The target was a KOW domain-containing protein: MCSHVSDLVISLAGRDRDEVMLVVREEENFLWLANGKLRRAEKPKRKKRRHTTFVAHCDERTREKLLTTGRLTNSDIRKALSIWAGENQNTDQERESEHG

The starting binder was a nanobody, numbered sequentially along its chain: QVQLVESGGGLVQPGGSLRLSCVASGFTSANVKIDITGWFRQAPGKEREGLSRIITSGGGATSYSDSVKGRFTISRDNAKNTVYLQMNSLKPEDTAVYYCARALLTGPEKAKYSYWGQGTQVTVSS

Here is the predicted structure of the unmutated complex.
């Protein structure tokens, strides 16, 4: 059974539709999601697994913290989402390919 | 230079079918993490209604509004940079101008549909 705890998913339904969030907890048919903003770590949203889809694995440091401590702060979650978005990584690498 | 062009609209009898196409051109992929194409419609005097969407990056996950679920199917042809809406079992209340729209996410913010086609008319009438 493949665990999605710490993975980034996008919501397919509801008011969170089209929003990327982090899986903080997993049940058989449900994921508990937070984004560190409106969906805070201390009150994650429970969504049916089929109403989400996988986007990416989060960075290793965030994953290790969640798996070893069982908790992330709202700042941790926002940072993990920003790392995935590539605000620090894609700028340097993709600048040159944009000129092609 | 960025364009979305819808086609495939027209007049059809109740119970009929139509297939809409949305061809995208002029888009660049720089820093795009999530790429979503959606179909919307608007009838005269009504607010614009979201019908379906496909996440065209990755595995192509789809979703539908309750008003069209089971009757409409969204799909994508990556080679043609085209998204389709197959509309079956059409009803007079499906009469509207149909638009495709595209949301490109470069960050963690909720997707916003910033690119729109000009629309194609669908009329369901006996």
């Amino acid at each position: 059974m493949c665990s999605h705890v710490s993975d980034l998913v996008i919501s397919l339904a509801g008011r969170d539709r089209d929003e990327v969030m982090l899986v903080v907890r997993e049940e058989e048919n449900f994921l508990w999601l937070a984004n560190g903003k409106l969906r805070r770590a201390e009150k994650p949203k429970r969504k049916k697994r089929r109403h989400t889809t996988f986007v990416a694995h989060c960075d290793e440091r965030t994953r290790e913290k969640l798996l070893t401590t069982g908790r992330l702060t709202n700042s941790d979650i926002r940072k993990a989402l920003s790392i995935w978005a590539g605000e620090n990584q894609n700028t340097d690498q993709e600048r040159e390919s944009e000129h092609g | 230079q960025v364009q979305l062009v819808e086609s495939g609209g027209g007049l059809v009898q109740p119970g009929g079918s139509l297939r809409l196409s949305c061809v995208a051109s002029g888009f660049t992929s720089a820093n795009v993490k999530i790429d979503i194409t959606g179909w919307f419609r608007q009838a005269p005097g009504k607010e614009r209604e979201g019908l379906s969407r496909i996440i065209t990056s990755g595995g192509g996950a789809t979703s539908y509004s309750d008003s069209v679920k089971g009757r409409f199917t969204i799909s994508r042809d990556n080679a043609k940079n085209t998204v389709y809406l197959q509309m079956n079992s059409l009803k007079p209340e499906d009469t509207a101008v149909y638009y495709c729209a595209r949301a490109l996410l470069t960050g963690p913010e909720k997707a916003k549909y910033s690119y729109w086609g000009q629309g194609t008319q669908v009329t369901v009438s006996s």

Every structure and effect on binding here was computed, not measured, and reflects how a prediction model judged the interface.

## Design 1: A111H

The first swap put histidine in place of A111, a binder CDR3 residue that rested against the target's D18. For the A111H mutant, predicted target binding was diminished, so the starting nanobody remained the parent sequence. The variant could not be placed on the target with confidence, which left no new contacts to inspect. A reasonable guess is that the space beside D18 suited a methyl group but was too tight for an imidazole ring.

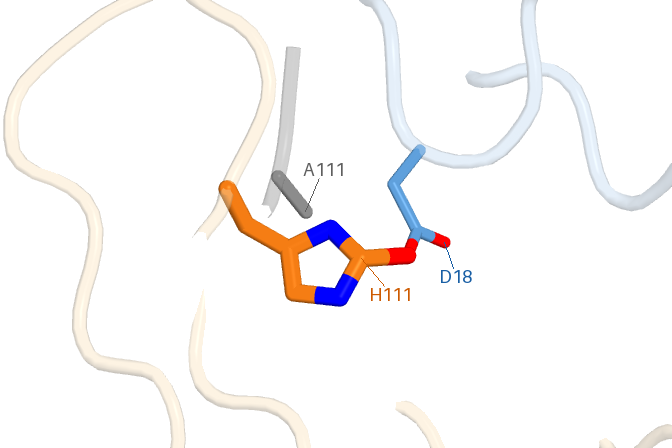
A111H is shown beside target D18, with the old side chain in gray, the new one in orange and the target in blue. Dashes in these pictures mark polar contacts in a single prediction; the description keeps to bonds found in a majority of the models.

## Design 2: R53T

In the binder's CDR2, R53 became threonine. The arginine had lain against target R17 and D18, forming a salt bridge with D18 despite the nearby positive charge of R17. R53T was predicted to weaken binding and was dropped. No reliable binding mode emerged. Threonine is short and neutral, so losing the salt bridge probably cost more than was gained by relieving any repulsion.

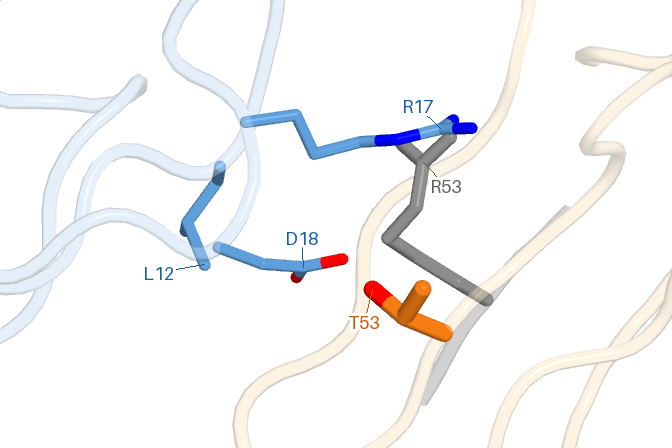
The R53T swap is drawn with target L12, R17 and D18.

## Design 3: K33W

Tryptophan replaced K33 in CDR1, where the lysine had leaned on target W84 and A85 and hydrogen-bonded to the backbone of W84. By the prediction, the K33W variant probably bound less strongly, and the parent sequence stayed. Its position on the target was uncertain. A rigid indole may have been unable to mimic lysine, which can lay a flexible chain along a helix while its amine reaches a backbone carbonyl.

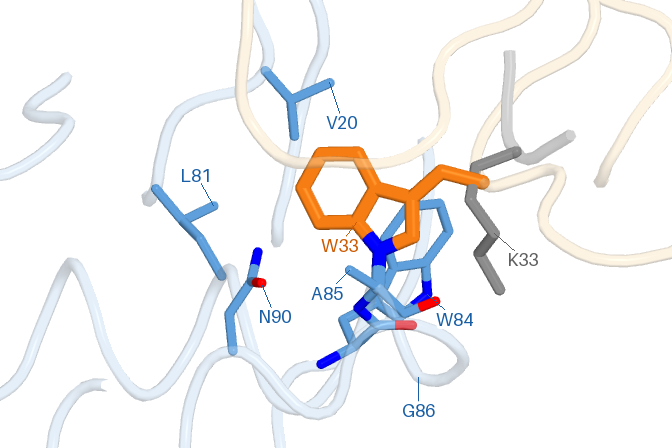
K33W appears among target residues including L81, W84 and A85.

## Design 4: I34V

This swap trimmed one carbon from binder I34, a CDR1 residue nestled against target V55 and W84. Following I34V, the modelled complex was about equally stable, and the parent sequence kept its isoleucine. Valine touched the same two residues. Both side chains are hydrophobic and branch at the beta carbon, which likely let the smaller one do much the same job.

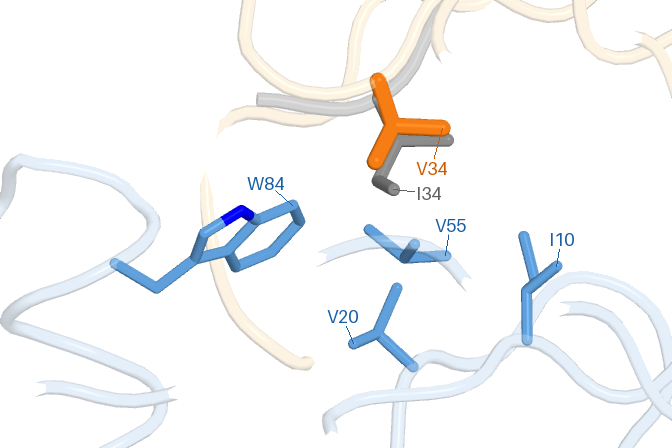
I34V is shown with target I10, V20, V55 and W84, with the old binder laid onto the new pose.

## Design 5: I36D

Binder I36, another CDR1 residue, sat against target D18 and was changed to aspartate. The affinity call for I36D was a predicted decline from the parent sequence, so it was discarded. There was no trustworthy structure to read contacts from, but the chemistry suggested a cause: the swap removed a nonpolar surface and would have put one carboxylate next to another.

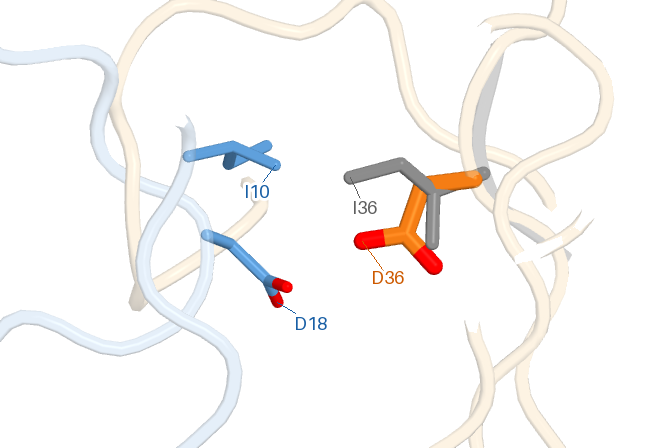
The I36D variant is overlaid on the earlier pose, next to target I10 and D18.

## Design 6: P108S

Serine took the place of P108 in CDR3, whose ring had contacted L81 on a target helix. The P108S mutant showed diminished binding in the model and was not kept. Its docking was too uncertain to describe. Proline both restrains a loop and offers a nonpolar face to a leucine, and a small, polar serine plausibly gave up both benefits.

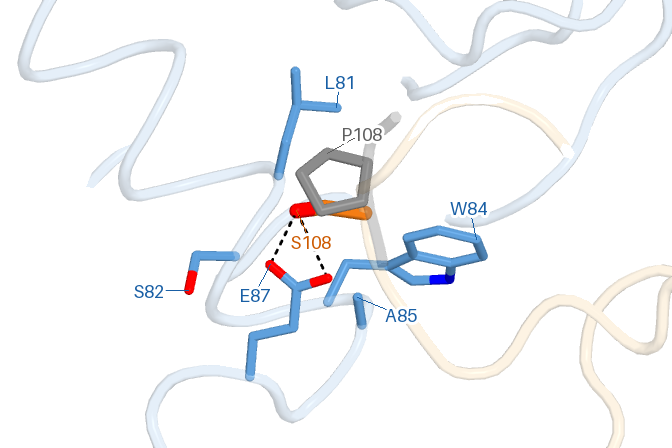
P108S is pictured with target residues including L81, W84 and A85.

## Design 7: R53L/L105I

Two binder swaps came together here. Leucine replaced R53, the salt-bridge partner of target D18, and isoleucine replaced L105 in CDR3, which only grazed D18. R53L/L105I weakened predicted binding, and neither swap was carried forward. The model settled on no dependable arrangement. Loss of the arginine's charge would fit the earlier threonine result, but the pair did not reveal how much each swap contributed.

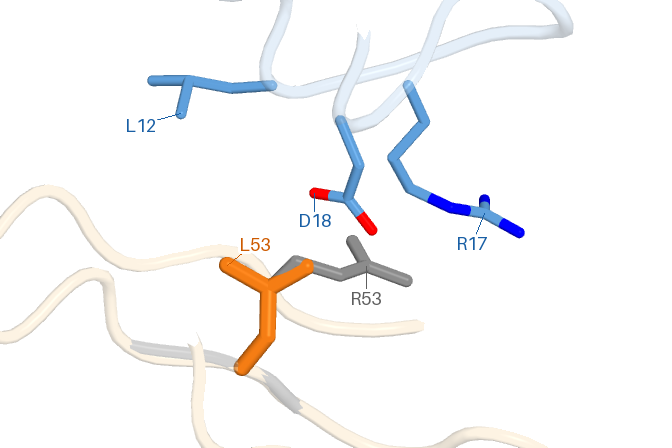
R53L is shown near target L12, R17 and D18, with the variant laid onto the earlier pose.

## Design 8: A30R/K110R

Arginine went into two binder positions: A30 in CDR1, which had no lasting contact with the target, and K110 in CDR3, which hydrogen-bonded to the backbone of target R15. The A30R/K110R variant was expected to bind about as strongly as the parent sequence, which was retained.

The binder shifted on the target. R30 still found no steady partner, while R110 hydrogen-bonded to the backbones of target R15 and R17 and pressed against D18. It also brought its positive charge close to R17, so the added contacts may have been offset by repulsion.

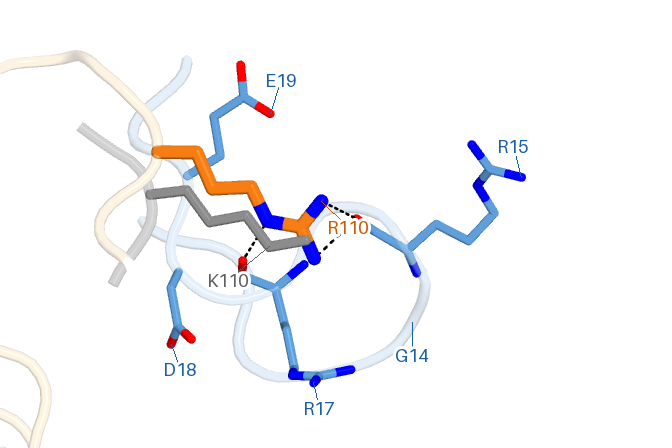
K110R is drawn with target residues including R15, R17 and D18.

## Design 9: K33F

Binder K33, which lay on target W84 and A85 and donated a hydrogen bond to the W84 backbone, became phenylalanine. Following K33F, the complex was computed to be less stable, so lysine stayed. No convincing pose was found. Phenylalanine has no side-chain donor, and together with K33W this suggested that an aromatic ring near W84 was a poor trade for lysine's reach and amine.

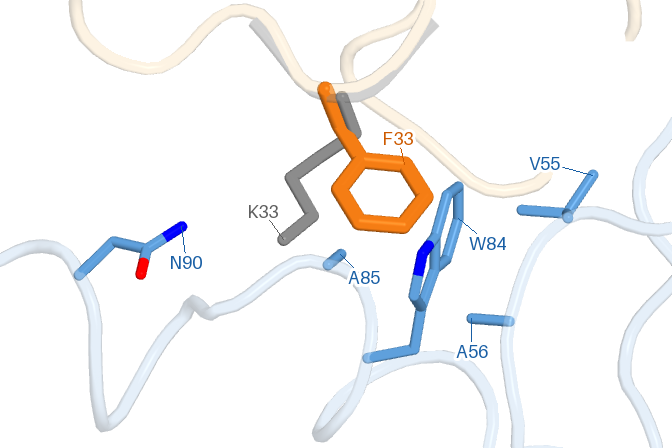
The K33F variant is superimposed on the earlier pose, with target V55, W84 and A85 among the residues drawn.

## Design 10: I34Y

Tyrosine was tried in place of binder I34, on the hydrophobic patch formed by target V55 and W84. Predicted affinity for I34Y fell below that of the parent sequence, and the swap was set aside. The new contacts could not be established. Tyrosine was probably too bulky for a spot that had accepted isoleucine and valine, and its hydroxyl may have lacked a partner.

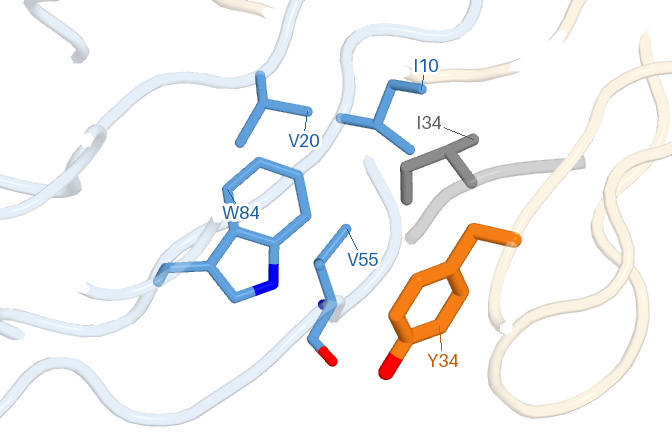
I34Y is laid onto the earlier pose beside target I10, V20, V55 and W84.

## Design 11: I34L

The same binder isoleucine, in contact with target V55 and W84, was next exchanged for its isomer leucine. In the I34L mutant, modelled binding was diminished, leaving the parent sequence unchanged. Again the complex was poorly defined. Because leucine matches isoleucine in size and is similarly hydrophobic, shape was the likelier issue. The two tolerated residues branch at the beta carbon, whereas leucine and tyrosine branch farther out.

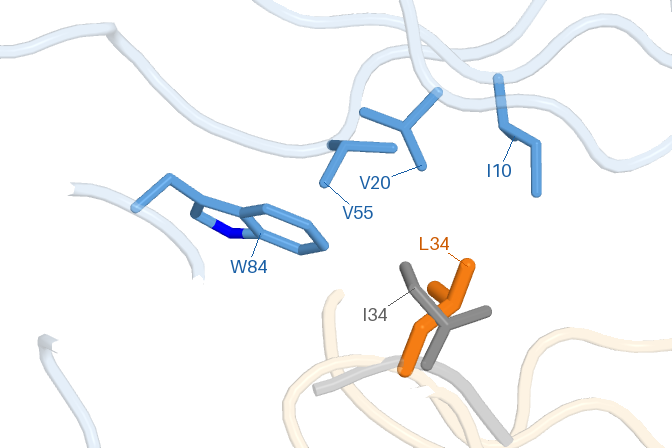
The I34L swap is shown with target I10, V20, V55 and W84.

## Design 12: A30P

Proline replaced A30, the CDR1 alanine that made no persistent contact with the target. A30P improved predicted binding and became part of the parent sequence. The proline had no steady contact either, so the contacts did not explain the gain. One possibility is that its restricted backbone helped hold CDR1 in a shape that presented binder K33 and I34 well.

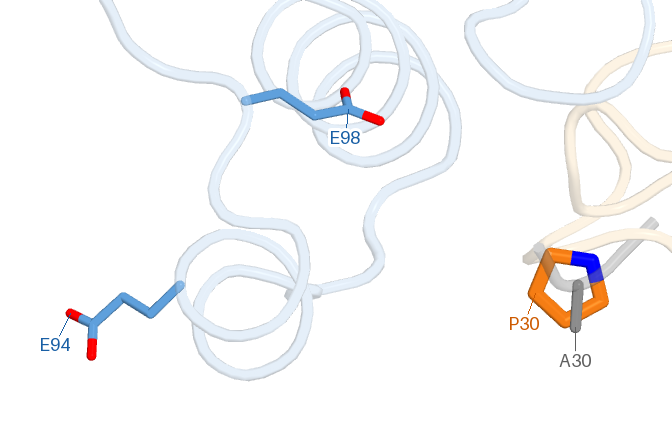
A30P is pictured with target E94 and E98.

## Design 13: K33F/G107W

On the parent sequence carrying P30, binder K33 became phenylalanine and G107 in CDR3 became tryptophan. The lysine had engaged target W84 and A85, including the backbone hydrogen bond, while the glycine only brushed those residues. The K33F/G107W variant probably bound far less strongly, according to the model, and was rejected. It had no reliable placement. Two large rings may have crowded the same stretch of helix, although the tryptophan's share could not be separated from that of K33F.

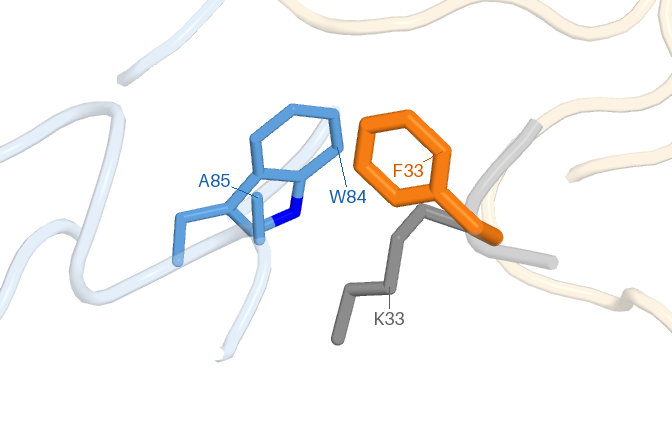
K33F from this double swap is overlaid on the earlier pose with target W84 and A85.

## Design 14: G107F

Here binder G107, in glancing contact with target W84 and A85, was changed on its own to phenylalanine. Following G107F, the predicted complex was far less stable, and glycine was kept. No clear binding geometry came out. There may have been no room for a ring so close to the helix, or CDR3 may have needed backbone angles that glycine adopts most easily.

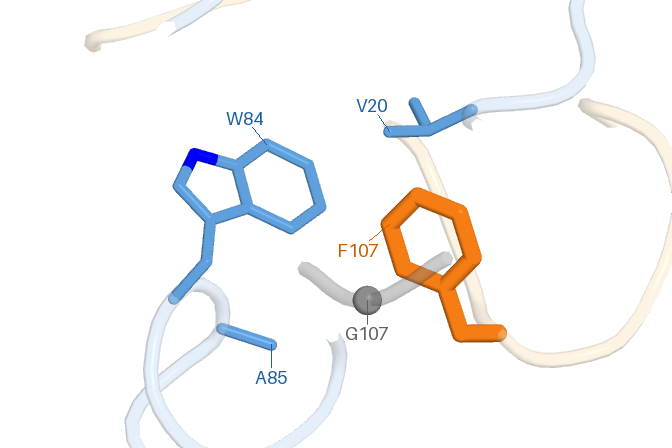
The G107F variant is laid onto the earlier pose near target V20, W84 and A85.

## Design 15: R53N

Asparagine replaced binder R53. In this parent sequence, the arginine hydrogen-bonded to the backbone of target L12, besides lying against R17 and forming its salt bridge with D18. The computed affinity of R53N marked a steep decline from the parent sequence, so the swap was dropped. Its contacts could not be assigned with confidence. Asparagine can form hydrogen bonds, but like threonine and leucine it lacks the length and positive charge that this site seemed to need.

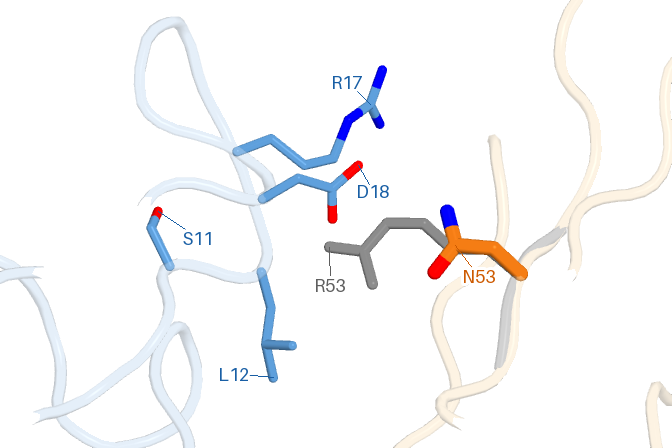
R53N is superimposed on the earlier pose with target S11, L12, R17 and D18.

## Design 16: L105M

Binder L105 in CDR3, which scarcely reached target D18, became methionine. For the L105M mutant, predicted target binding was greatly enhanced, and M105 joined P30 in the parent sequence.

The methionine settled against I10 on a target strand, and binder P108 gained a contact with target V20. Being longer and unbranched, methionine could probably reach a hydrophobic surface that leucine missed. The added P108 contact suggested that the surrounding loop also seated more snugly.

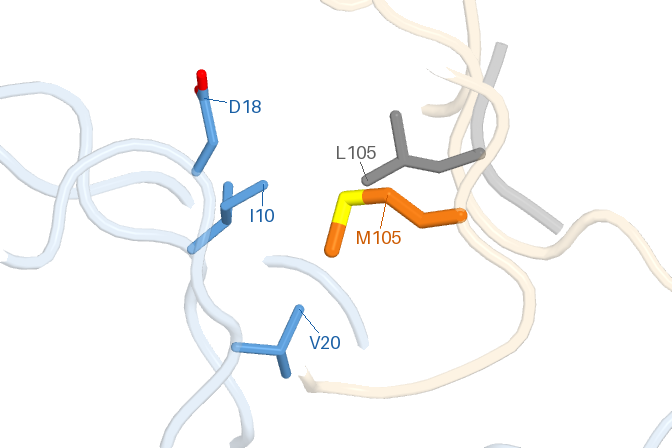
L105M is drawn with target I10, D18 and V20.

## Design 17: R53T

Threonine was tried again at binder position 53, now alongside P30 and M105. The arginine it replaced still touched target R17 and paired with D18. R53T sharply weakened binding in the prediction and was not adopted. This time the binder took up a different pose, in which its new threonine made only faint contact with the target's own T53. That fitted the idea that the salt bridge helped orient the binder, a role the improved CDR3 apparently could not take over.

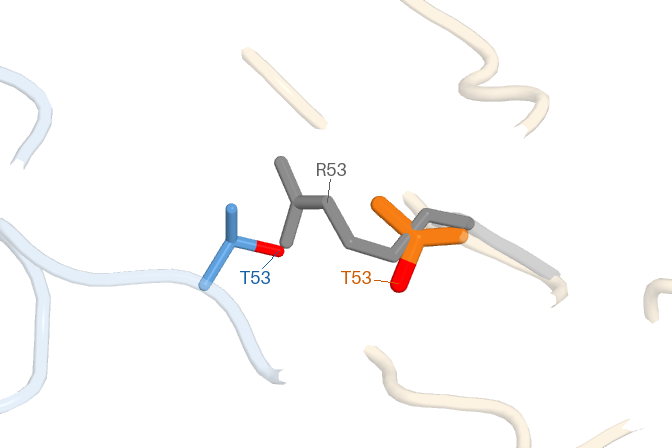
Binder swap R53T is shown with the target's T53, with the old binder laid onto the new pose.

## Design 18: G59D/S114D

Aspartates replaced binder G59 in CDR2 and S114 in CDR3, neither of which had been in steady contact with the target. The G59D/S114D variant was predicted to bind more strongly, and both swaps were carried forward. D59 just brushed target M1, while D114 still had no regular partner, so direct contacts explained little. Extra negative charge may have suited a target with many lysines and arginines, but neither swap could be credited individually.

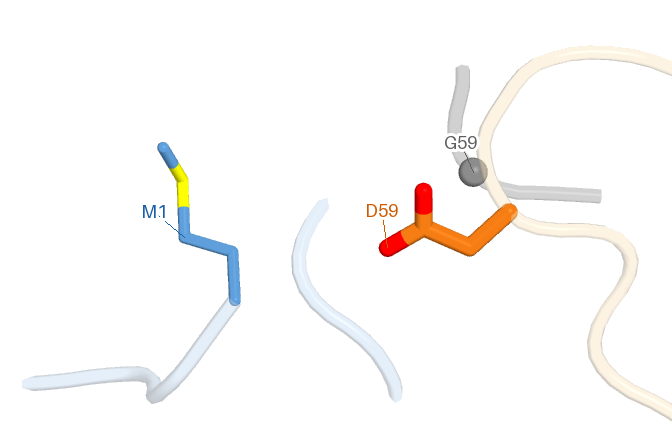
G59D is pictured with target M1.

## The resulting binder

The best design overall carried A30P/G59D/L105M/S114D. It had a confidently modelled interface and far better predicted binding than the starting nanobody.

Its sequence was: QVQLVESGGGLVQPGGSLRLSCVASGFTSPNVKIDITGWFRQAPGKEREGLSRIITSGDGATSYSDSVKGRFTISRDNAKNTVYLQMNSLKPEDTAVYYCARALMTGPEKAKYDYWGQGTQVTVSS

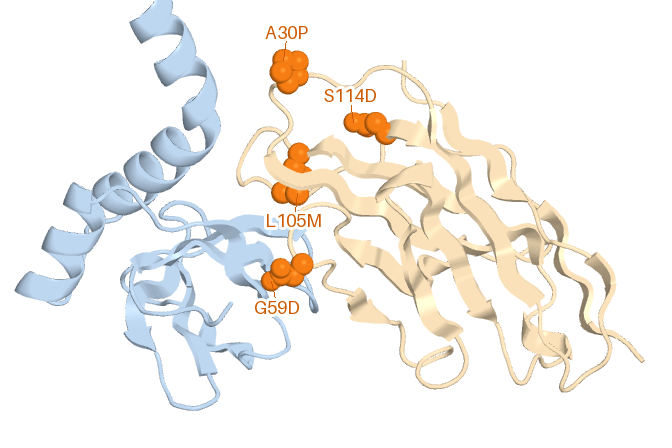
The whole final complex is shown with the target in pale blue, the binder in pale orange and the side chains that differ from the start as orange spheres.

## What the predictions favored

The predictions favored a binder built around target D18. In the final model, binder R53 formed a salt bridge with it, I36 and A111 lay against it, and Y113 and the A111 backbone hydrogen-bonded to it. Other polar links ran from binder K110 and S63 to the backbones of target R15 and L12, respectively, and from binder E109 to target K37, although S63, E109 and Y113 were never varied.

They also favored close coverage of the target's hydrophobic I10, V20, V55, L81 and W84. On the binder, that meant a beta-branched aliphatic residue at 34, methionine at 105 and proline at 108, with lysine at 33 reaching the W84 backbone. Away from the main contacts, proline at 30 and the pair of aspartates at 59 and 114 helped for less certain reasons.

The binder swaps to avoid, by these predictions, were shorter neutral residues at 53, an acid at 36, aromatic rings at 33, 34 or 107, leucine at 34, serine at 108 and histidine at 111. The preferred pattern kept positions 107 and 111 small, held a long positive side chain against target D18 and extended a flexible hydrophobic one toward target I10.